# Side chains at a minibinder's interface with an LRAT domain-containing protein

Target, from an Exiguobacterium LRAT domain-containing protein: MKNRLLDKIKVTQSNKKVLKNIVTPMLWAREKTSIHRHSSLLNKSYDFMQEPAIGALIYCQLGTAEHSGVYIGNKNVIDLNRKGEIKKVSLKEFTGNILSTDKDIFIPVMKHAMWPLGDENIAKEAFKNLAERRKYNLLDDNCHQFVAGCIIGNLENDCNFLFMVKEEFSKFLSVEESNIVWVRWKWYLS

Starting minibinder, 66 residues: MRKLTREEKEEMVRFSLAFVEREHGVPASADRFFDEDGDLDLDEYRAYVRKFLDDETVDALMAALA

Co-folded model of the target and the binder:
């Protein structure tokens, strides 16, 4: 009985998120398309607005594997590091403090409209867990599992791999995965 | 449990090997466990990771990658 109520609440919240995440970007995209019809230069300006939304799932290549975190604005990220620390870090720290061409950060945007995707409640969950320590573990406590925990509101989850976190992010936003484009953010050039 | 795509299996293998490398100081490229057709050699992968990971973890990985 309690679970049925929670499922009903999630469905209601999902419907509100669909309206917010689809209708608002679509209205913005129509306005931008109208401006584009009057000037092609305005379309180029949208390509430079690549900063992720607050509460976005973001990831980078760290060594030979992906590393994920929650974007919280002002070029800062909250992630679970390999020492088991949940910390607020810079983009340089998030990408491993290395001088490498693999420093790009993948960020989620709405297909076609190119609106950054995220939700402030995900960032709020990340902040709630700042300074907590966890034993970093491949299947029990890793960076992906932390981000998934911020999305679903439960750090005790089975989302051990990035593709699982992407699925939860899509579900949370009520946006089909096929409508989410992961674009490279070259944060180090700005 | 849905069937994983090739790309998802590659991601799992890369992540697990990066974990092993950082914990045990042994490098391993994920590419060594995939043939030219992109198929994962489960026996070779299992034989490698069981040197470093406990049986429960290895069994979970193998179940997901099968």
């Amino acid at each position: 009985m309690k679970n049925r109520l929670l499922d009903k609440i999630k469905v209601t919240q999902s419907n509100k998120k669909v309206l917010k995440n689809i209708v608002t970007p679509m209205l913005w995209a129509r306005e931008k398309t109208s401006i584009h019809r009057h000037s092609s230069l305005l379309n180029k300006s949208y390509d430079f607005m690549q900063e992720p939304a607050i509460g976005a799932l973001i990831y980078c290549q760290l060594g030979t594997a992906e590393h994920s975190g929650v974007y919280i604005g002002n070029k800062n990220v909250i992630d679970l590091n390999r020492k088991g620390e949940i910390k607020k870090v810079s983009l340089k720290e998030f990408t491993g403090n290395i001088l490498s061409t693999d420093k790009d950060i993948f960020i989620p945007v709405m297909k076609h409209a190119m609106w950054p995707l995220g939700d402030e409640n995900i960032a709020k969950e990340a902040f709630k867990n700042l300074a907590e320590r966890r034993k970093y573990n491949l299947l029990d406590d890793n960076c992906h599992q932390f981000v998934a925990g911020c999305i679903i509101g439960n750090l005790e989850n089975d989302c051990n791999f990035l593709f699982m976190v992407k699925e939860e992010f899509s579900k949370f936003l009520s946006v089909e995965e096929s409508n989410i484009v992961w674009v490279r953010w070259k944060w180090y050039l700005s | 449990m849905r069937k994983l795509t090739r790309e998802e299996k590659e991601e799992m293998v890369r992540f697990s090997l990066a974990f092993v490398e950082r914990e045990h100081g042994v490098p391993a490229s994920a590419d060594r466990f995939f043939d030219e057709d992109g198929d994962l050699d489960l026996d070779e992968y299992r034989a490698y990771v069981r040197k470093f990971l406990d049986d429960e973890t290895v069994d979970a990985l193998m179940a997901a990658l099968a």

The site was built largely from target loops, and the binder met it mainly with helix 1. Binder Leu4, Glu8, Glu11 and Met12 gathered around target Phe163, while Phe15, Ser16 and Phe19 lay against target Leu138. Binder Arg2 and Arg14 formed salt bridges with target Glu167 and Glu66 respectively, and Thr57 of helix 3 touched target Leu139.

Nothing was measured in the lab: the structures were computed, and each effect was judged from those predictions. Every step was made on, and compared with, the best design so far, called the reference.

## The Phe163 patch and the helix 3 flank

The first step was p.Glu8Leu. Binder Glu8, in helix 1, lay against target Phe163, near the like charge of target Glu167. The replacement was predicted to render the binder far less sticky toward the target. The variant could not be placed reliably, so no contacts explained the loss. Leucine might have seemed a good neighbour for an aromatic ring, but this position perhaps needed a polar side chain.

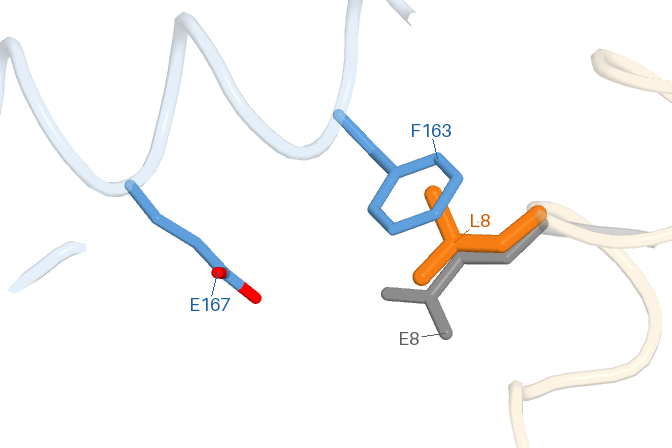
Binder p.Glu8Leu laid onto the earlier pose near target Phe163 and Glu167, with the old side chain gray, the new one orange and target residues blue. Throughout, dashed lines are the polar contacts of just the one model drawn; the text goes by what most predictions agree on, which may be fewer bonds.

Next came p.Leu61Arg, in helix 3, where the leucine only grazed target Leu138, Leu139 and Phe161. The change hurt predicted binding. Arg61 rested on target Phe161, while binder Phe15, Ser16 and Phe19 lost touch with target Cys143, Leu138 and Asn137 respectively. A long, charged side chain probably suited this greasy patch poorly and unsettled helix 1.

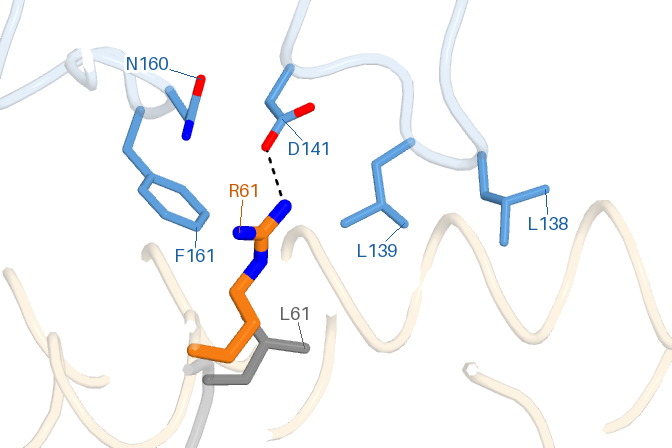
Binder p.Leu61Arg beside target Leu138, Leu139 and Phe161.

The pair p.Glu8Tyr/p.Ser16Ile replaced the glutamate beside target Phe163 and a small serine against target Leu138. This variant was predicted to bind the target far worse, and no dependable model of its complex emerged. A second ring at position 8 or a branched group at 16 might have crowded the interface, but the two could not be separated.

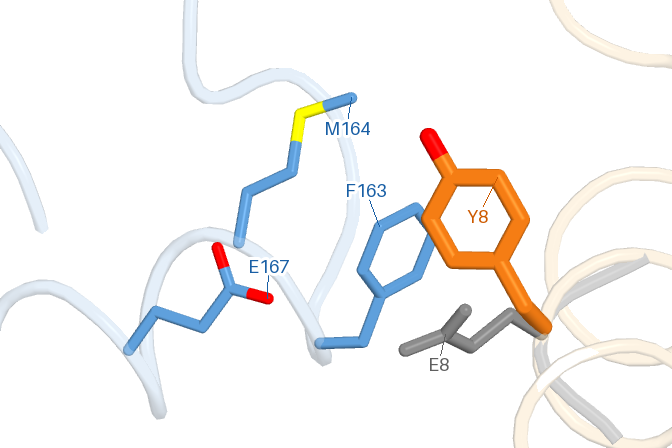
Binder p.Glu8Tyr laid onto the earlier pose, with target Phe163, Met164 and Glu167.

## The Tyr136 loop and Arg82

In p.Phe19Tyr/p.Ala64Met, the old phenylalanine lay along target Tyr136, Asn137 and Leu138, whereas the alanine in helix 3 had no consistent partner on the target. Together the replacements made the binder stickier in the prediction, and the variant became the reference.

Tyr19 kept the same loop contacts, Met64 reached target Phe161, and binder Leu61 settled against target Leu138. Methionine plausibly extended the hydrophobic surface beyond alanine's reach, while tyrosine preserved the ring and added a polar tip. Neither could be credited alone.

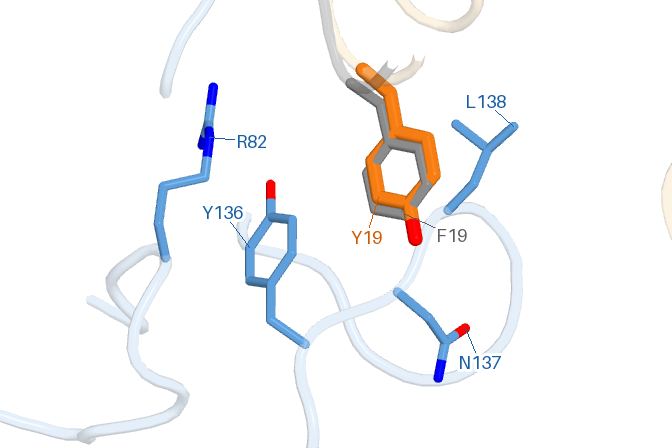
Binder p.Phe19Tyr with target Arg82, Tyr136, Asn137 and Leu138.

The following step was p.Glu8Gln/p.Arg22Glu. Binder Glu8 touched target Phe163 near Glu167, and binder Arg22, far along helix 1, lay against target Arg82. The change was predicted to help binding, and both replacements were carried forward.

Gln8 stayed on target Phe163, and Glu22 touched target Arg82 without forming a salt bridge. It was binder Glu23 that gained a bridge to Arg82, and Tyr19 now reached that arginine too. The likely benefit was relief of like-charge repulsion at one or both positions. Unlike leucine, glutamine removed the charge at position 8 while keeping glutamate's shape and a polar end.

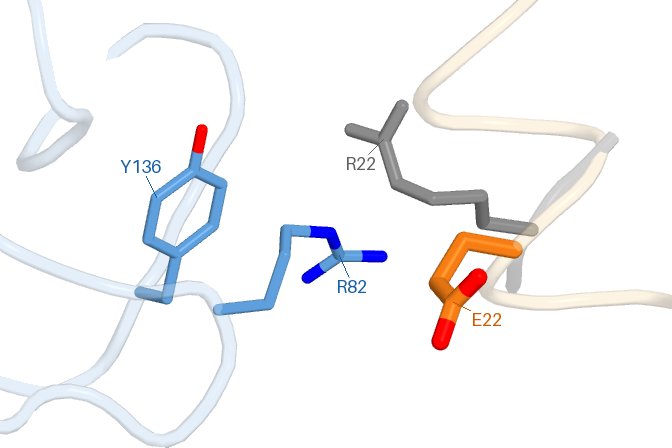
Binder p.Arg22Glu with target Arg82 and Tyr136.

## The middle of helix 1

The replacement p.Arg14His altered the binder arginine that paired with target Glu66. The variant was predicted to bind worse than the reference. His14 made only glancing contact with target Thr64 and Ala65, and the salt bridge was gone. Histidine, shorter and mostly uncharged, presumably could not stand in as the glutamate's partner.

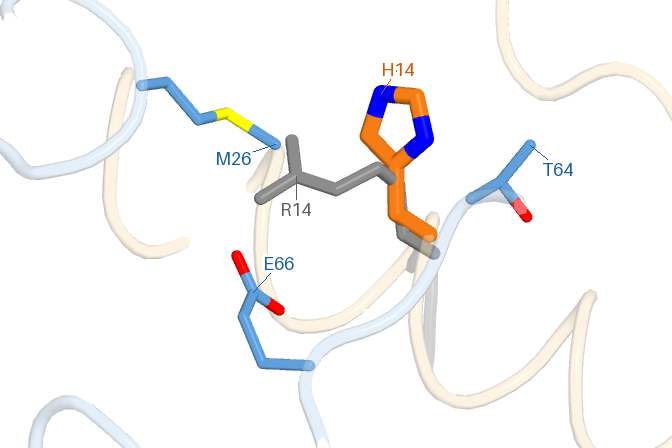
Binder p.Arg14His with target Met26, Thr64 and Glu66.

Then came p.Phe15Val/p.Tyr19Phe. Binder Phe15 nestled among target Leu138, Asn142, Cys143, His144 and Phe161, and Tyr19 spanned target Arg82 and the Tyr136 loop. The pair rendered the modelled binder much less sticky.

The binder shifted on the target, with Val15 retaining only Phe161 and Phe19 only Asn137. Binder Ser16 and Leu61 also came away from target Leu138. Valine was probably too small to fill the ring's place, though the lost hydroxyl at 19 may have contributed.

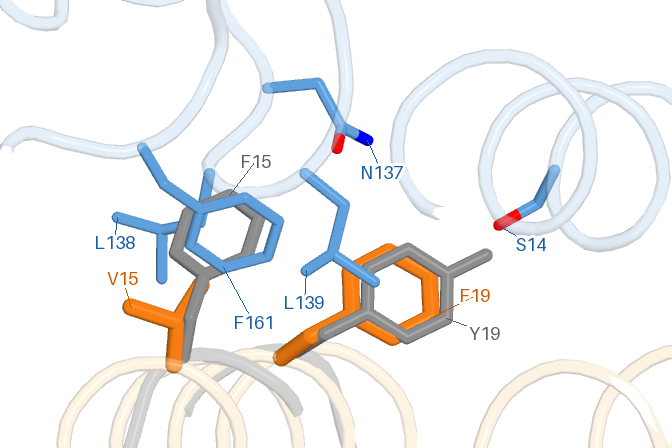
Binder p.Phe15Val/p.Tyr19Phe, with the old binder laid onto the new pose near target Asn137, Leu138, Leu139 and Phe161.

In p.Glu11Gln/p.Tyr19Arg, the same tyrosine was replaced along with binder Glu11, which lay against target Leu162 and Phe163 and hydrogen-bonded to their backbone. The change hurt computed binding severely, and the binder's position was left uncertain. A neutral amide may have held the backbone less well than a carboxylate, and an arginine at 19 would have brought positive charge toward target Arg82. Either could have mattered.

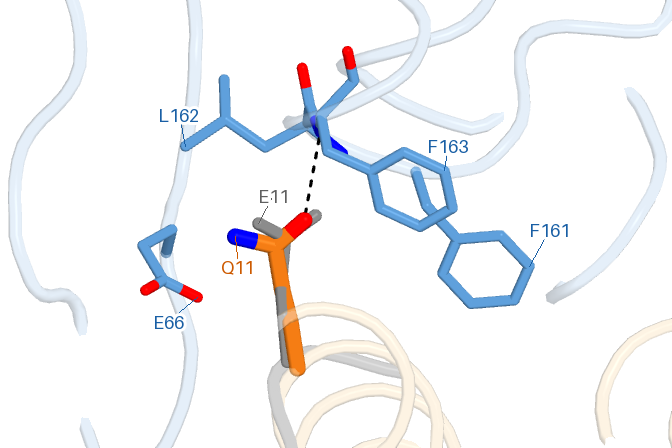
Binder p.Glu11Gln with target Glu66, Phe161, Leu162 and Phe163.

The step p.Glu11Asp/p.Arg14Leu involved both the backbone hydrogen bonds and the salt bridge to target Glu66. This variant was expected to bind much worse. The binder moved, leaving Asp11 near the like charge of Glu66 and without the backbone bonds, while Leu14 merely brushed target Thr64. Aspartate was perhaps too short despite having the same charge, and leucine could not form an ion pair. A new bridge from binder Glu22 to target Arg82 did not make up the difference.

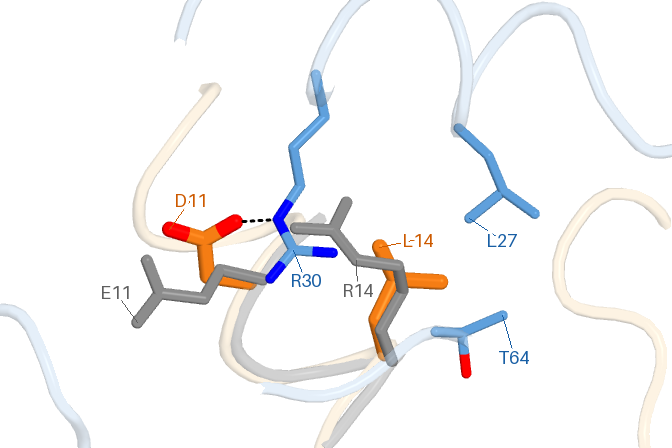
Binder p.Glu11Asp/p.Arg14Leu, with the old binder laid onto the new pose near target Leu27, Arg30 and Thr64.

With p.Glu11Gln/p.Phe15Ile, the glutamate on target Leu162 and Phe163 was exchanged together with the ring among target Leu138, His144 and Phe161. The binder was predicted to be far less sticky. No trustworthy arrangement was found, so the reason remained a guess: isoleucine is hydrophobic but lacks a broad, flat face, and glutamine may have weakened the hold on the backbone.

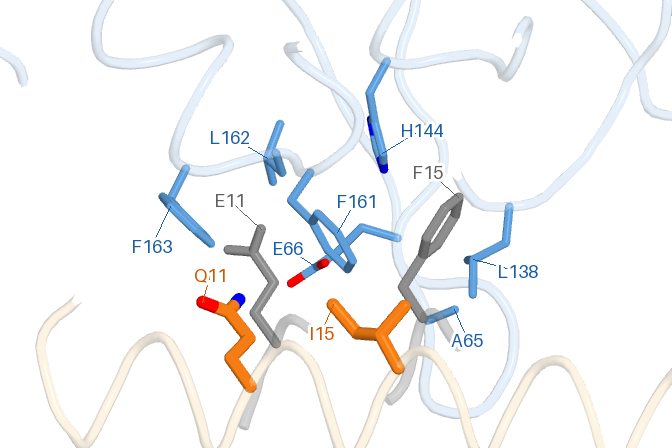
Binder p.Glu11Gln/p.Phe15Ile with target Leu138, His144, Phe161, Leu162 and Phe163.

## Around Arg82 and Leu138

The single replacement p.Glu22Val changed the binder glutamate lying against target Arg82. It helped predicted binding, and Val22 joined the reference. Valine touched the same arginine, so the contacts did not explain the gain. With binder Glu23 already supplying the countercharge, position 22 may have been better used as a compact nonpolar surface for the arginine's side chain.

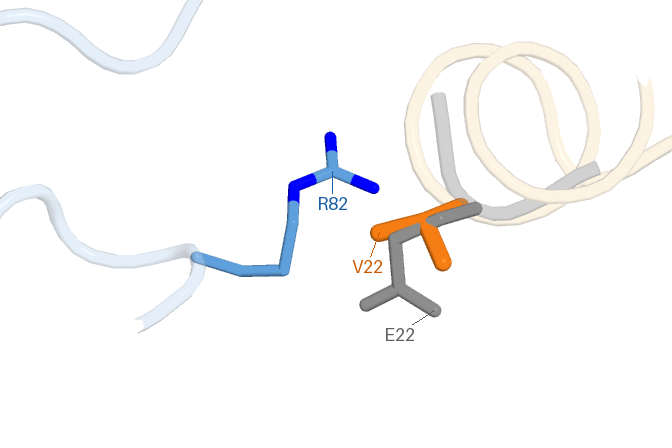
Binder p.Glu22Val beside target Arg82.

Next was p.Glu11Ser/p.Tyr19Leu, replacing the glutamate bonded to the target backbone and the ring spanning target Arg82 and the Tyr136 loop. The variant bound far worse in the prediction and could not be positioned with any certainty. Serine probably lacked the reach of glutamate, and leucine the flat surface of tyrosine, although their shares of the loss were unknown.

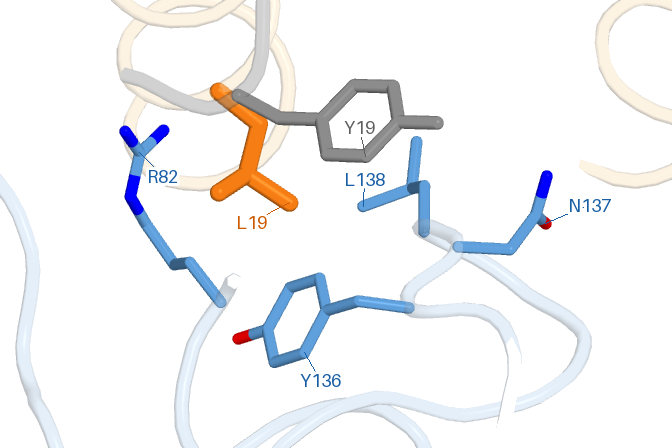
Binder p.Tyr19Leu with target Arg82, Tyr136, Asn137 and Leu138.

In p.Ser16Leu/p.Tyr19Phe, both old residues touched target Leu138, and the tyrosine also met target Arg82, Tyr136 and Asn137. The pair was computed to leave the binder much less sticky.

Leu16 added a contact with target Phe161, but Phe19 no longer reached Arg82 or Asn137. Binder Glu23 lost its salt bridge, and Phe15 lost target Cys143. The hydroxyl may have helped position Arg82, and leucine may have wedged helix 1 out of its close fit. Because the starting design also had Phe19, I would be wary of blaming that residue alone.

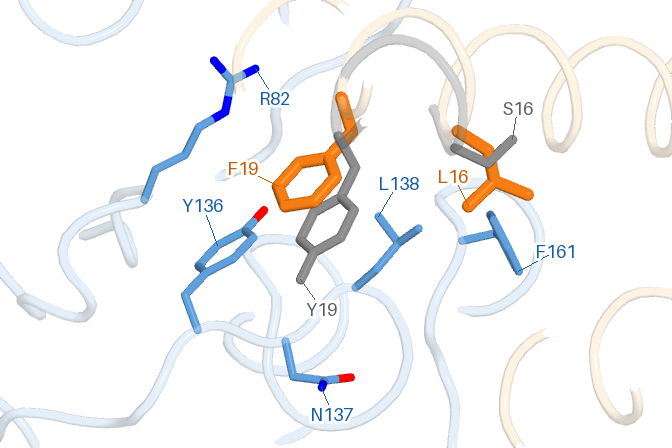
Binder p.Ser16Leu/p.Tyr19Phe with target Arg82, Tyr136, Asn137, Leu138 and Phe161.

## The edges of the site

The step p.Leu4Tyr/p.Leu61Trp exchanged a loop leucine resting on target Phe163 and a helix 3 leucine that by then rested on target Leu139. The change was predicted to hurt binding greatly.

Both rings found extra partners: target Met164 for Tyr4, and Leu138 and Phe161 for Trp61. However, binder Glu11, Phe15 and Ser16 lost their packing against target Leu162, Cys143 and Leu138 respectively, and Glu11 drew near target Glu66. Much of this echoed p.Leu61Arg, suggesting that bulk at 61 disturbed helix 1, though Tyr4 could also have played a part.

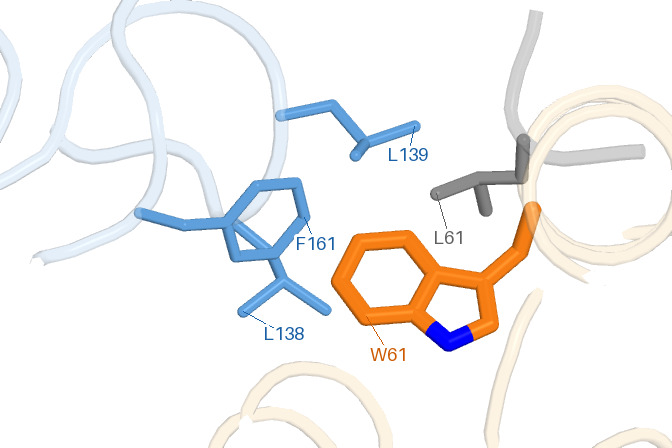
Binder p.Leu61Trp with target Leu138, Leu139 and Phe161.

In p.Val22Glu/p.Asp55Glu, the valine lay against target Arg82, while the helix 3 aspartate made no lasting contact with the target. The variant was predicted to bind worse. Glu22 still touched Arg82, and Glu55 found no regular partner, so the contacts offered no explanation. The earlier single replacement had favored valine over glutamate at 22, making that reversal the likelier cause.

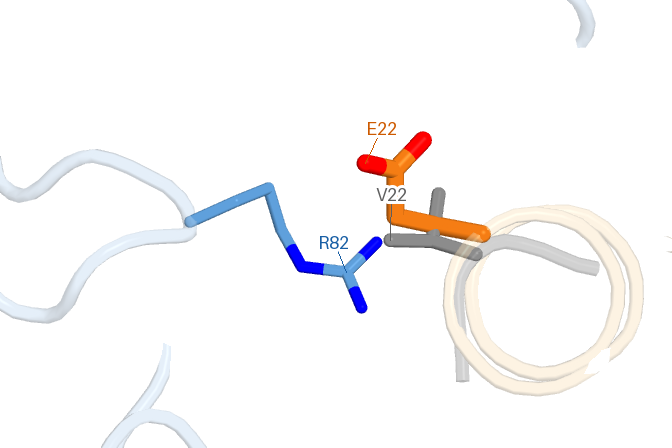
Binder p.Val22Glu beside target Arg82.

## The whole interface

The best design carried p.Glu8Gln/p.Phe19Tyr/p.Arg22Val/p.Ala64Met. It was predicted to bind far better than the start, and its interface was modelled with confidence.

Final sequence: MRKLTREQKEEMVRFSLAYVEVEHGVPASADRFFDEDGDLDLDEYRAYVRKFLDDETVDALMAMLA

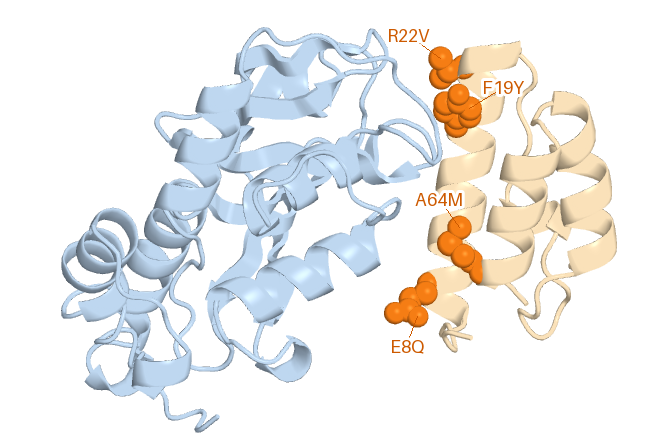
The final complex, with the target pale blue, the binder pale orange and the side chains that differ from the start as orange spheres.

The predictions favored a binder whose helix 1 carried the interface. It presented Glu11 to the backbone of target Leu162 and Phe163, Arg14 to target Glu66, and Met12 to target Phe161 and Phe163. Binder Phe15 sat among target Leu138, His144 and Phe161, and Tyr19 spanned the Tyr136 loop and Arg82. Of these binder positions only 14 was varied alone; the case for 11, 15 and 19 rested on paired replacements, and that for 12 on contacts.

Around this core, the predictions favored a neutral, polar glutamine at 8, a small residue at 16, and valine at 22, with Glu23 left to pair with target Arg82. Helix 3 did best with Leu61 and Met64 facing the target's hydrophobic patch. They argued against hydrophobic residues at 8, shortening or neutralizing Glu11 or Arg14, giving up the rings at 15 and 19, and adding bulk at 16, 61 or possibly 4, where new contacts came with losses along helix 1.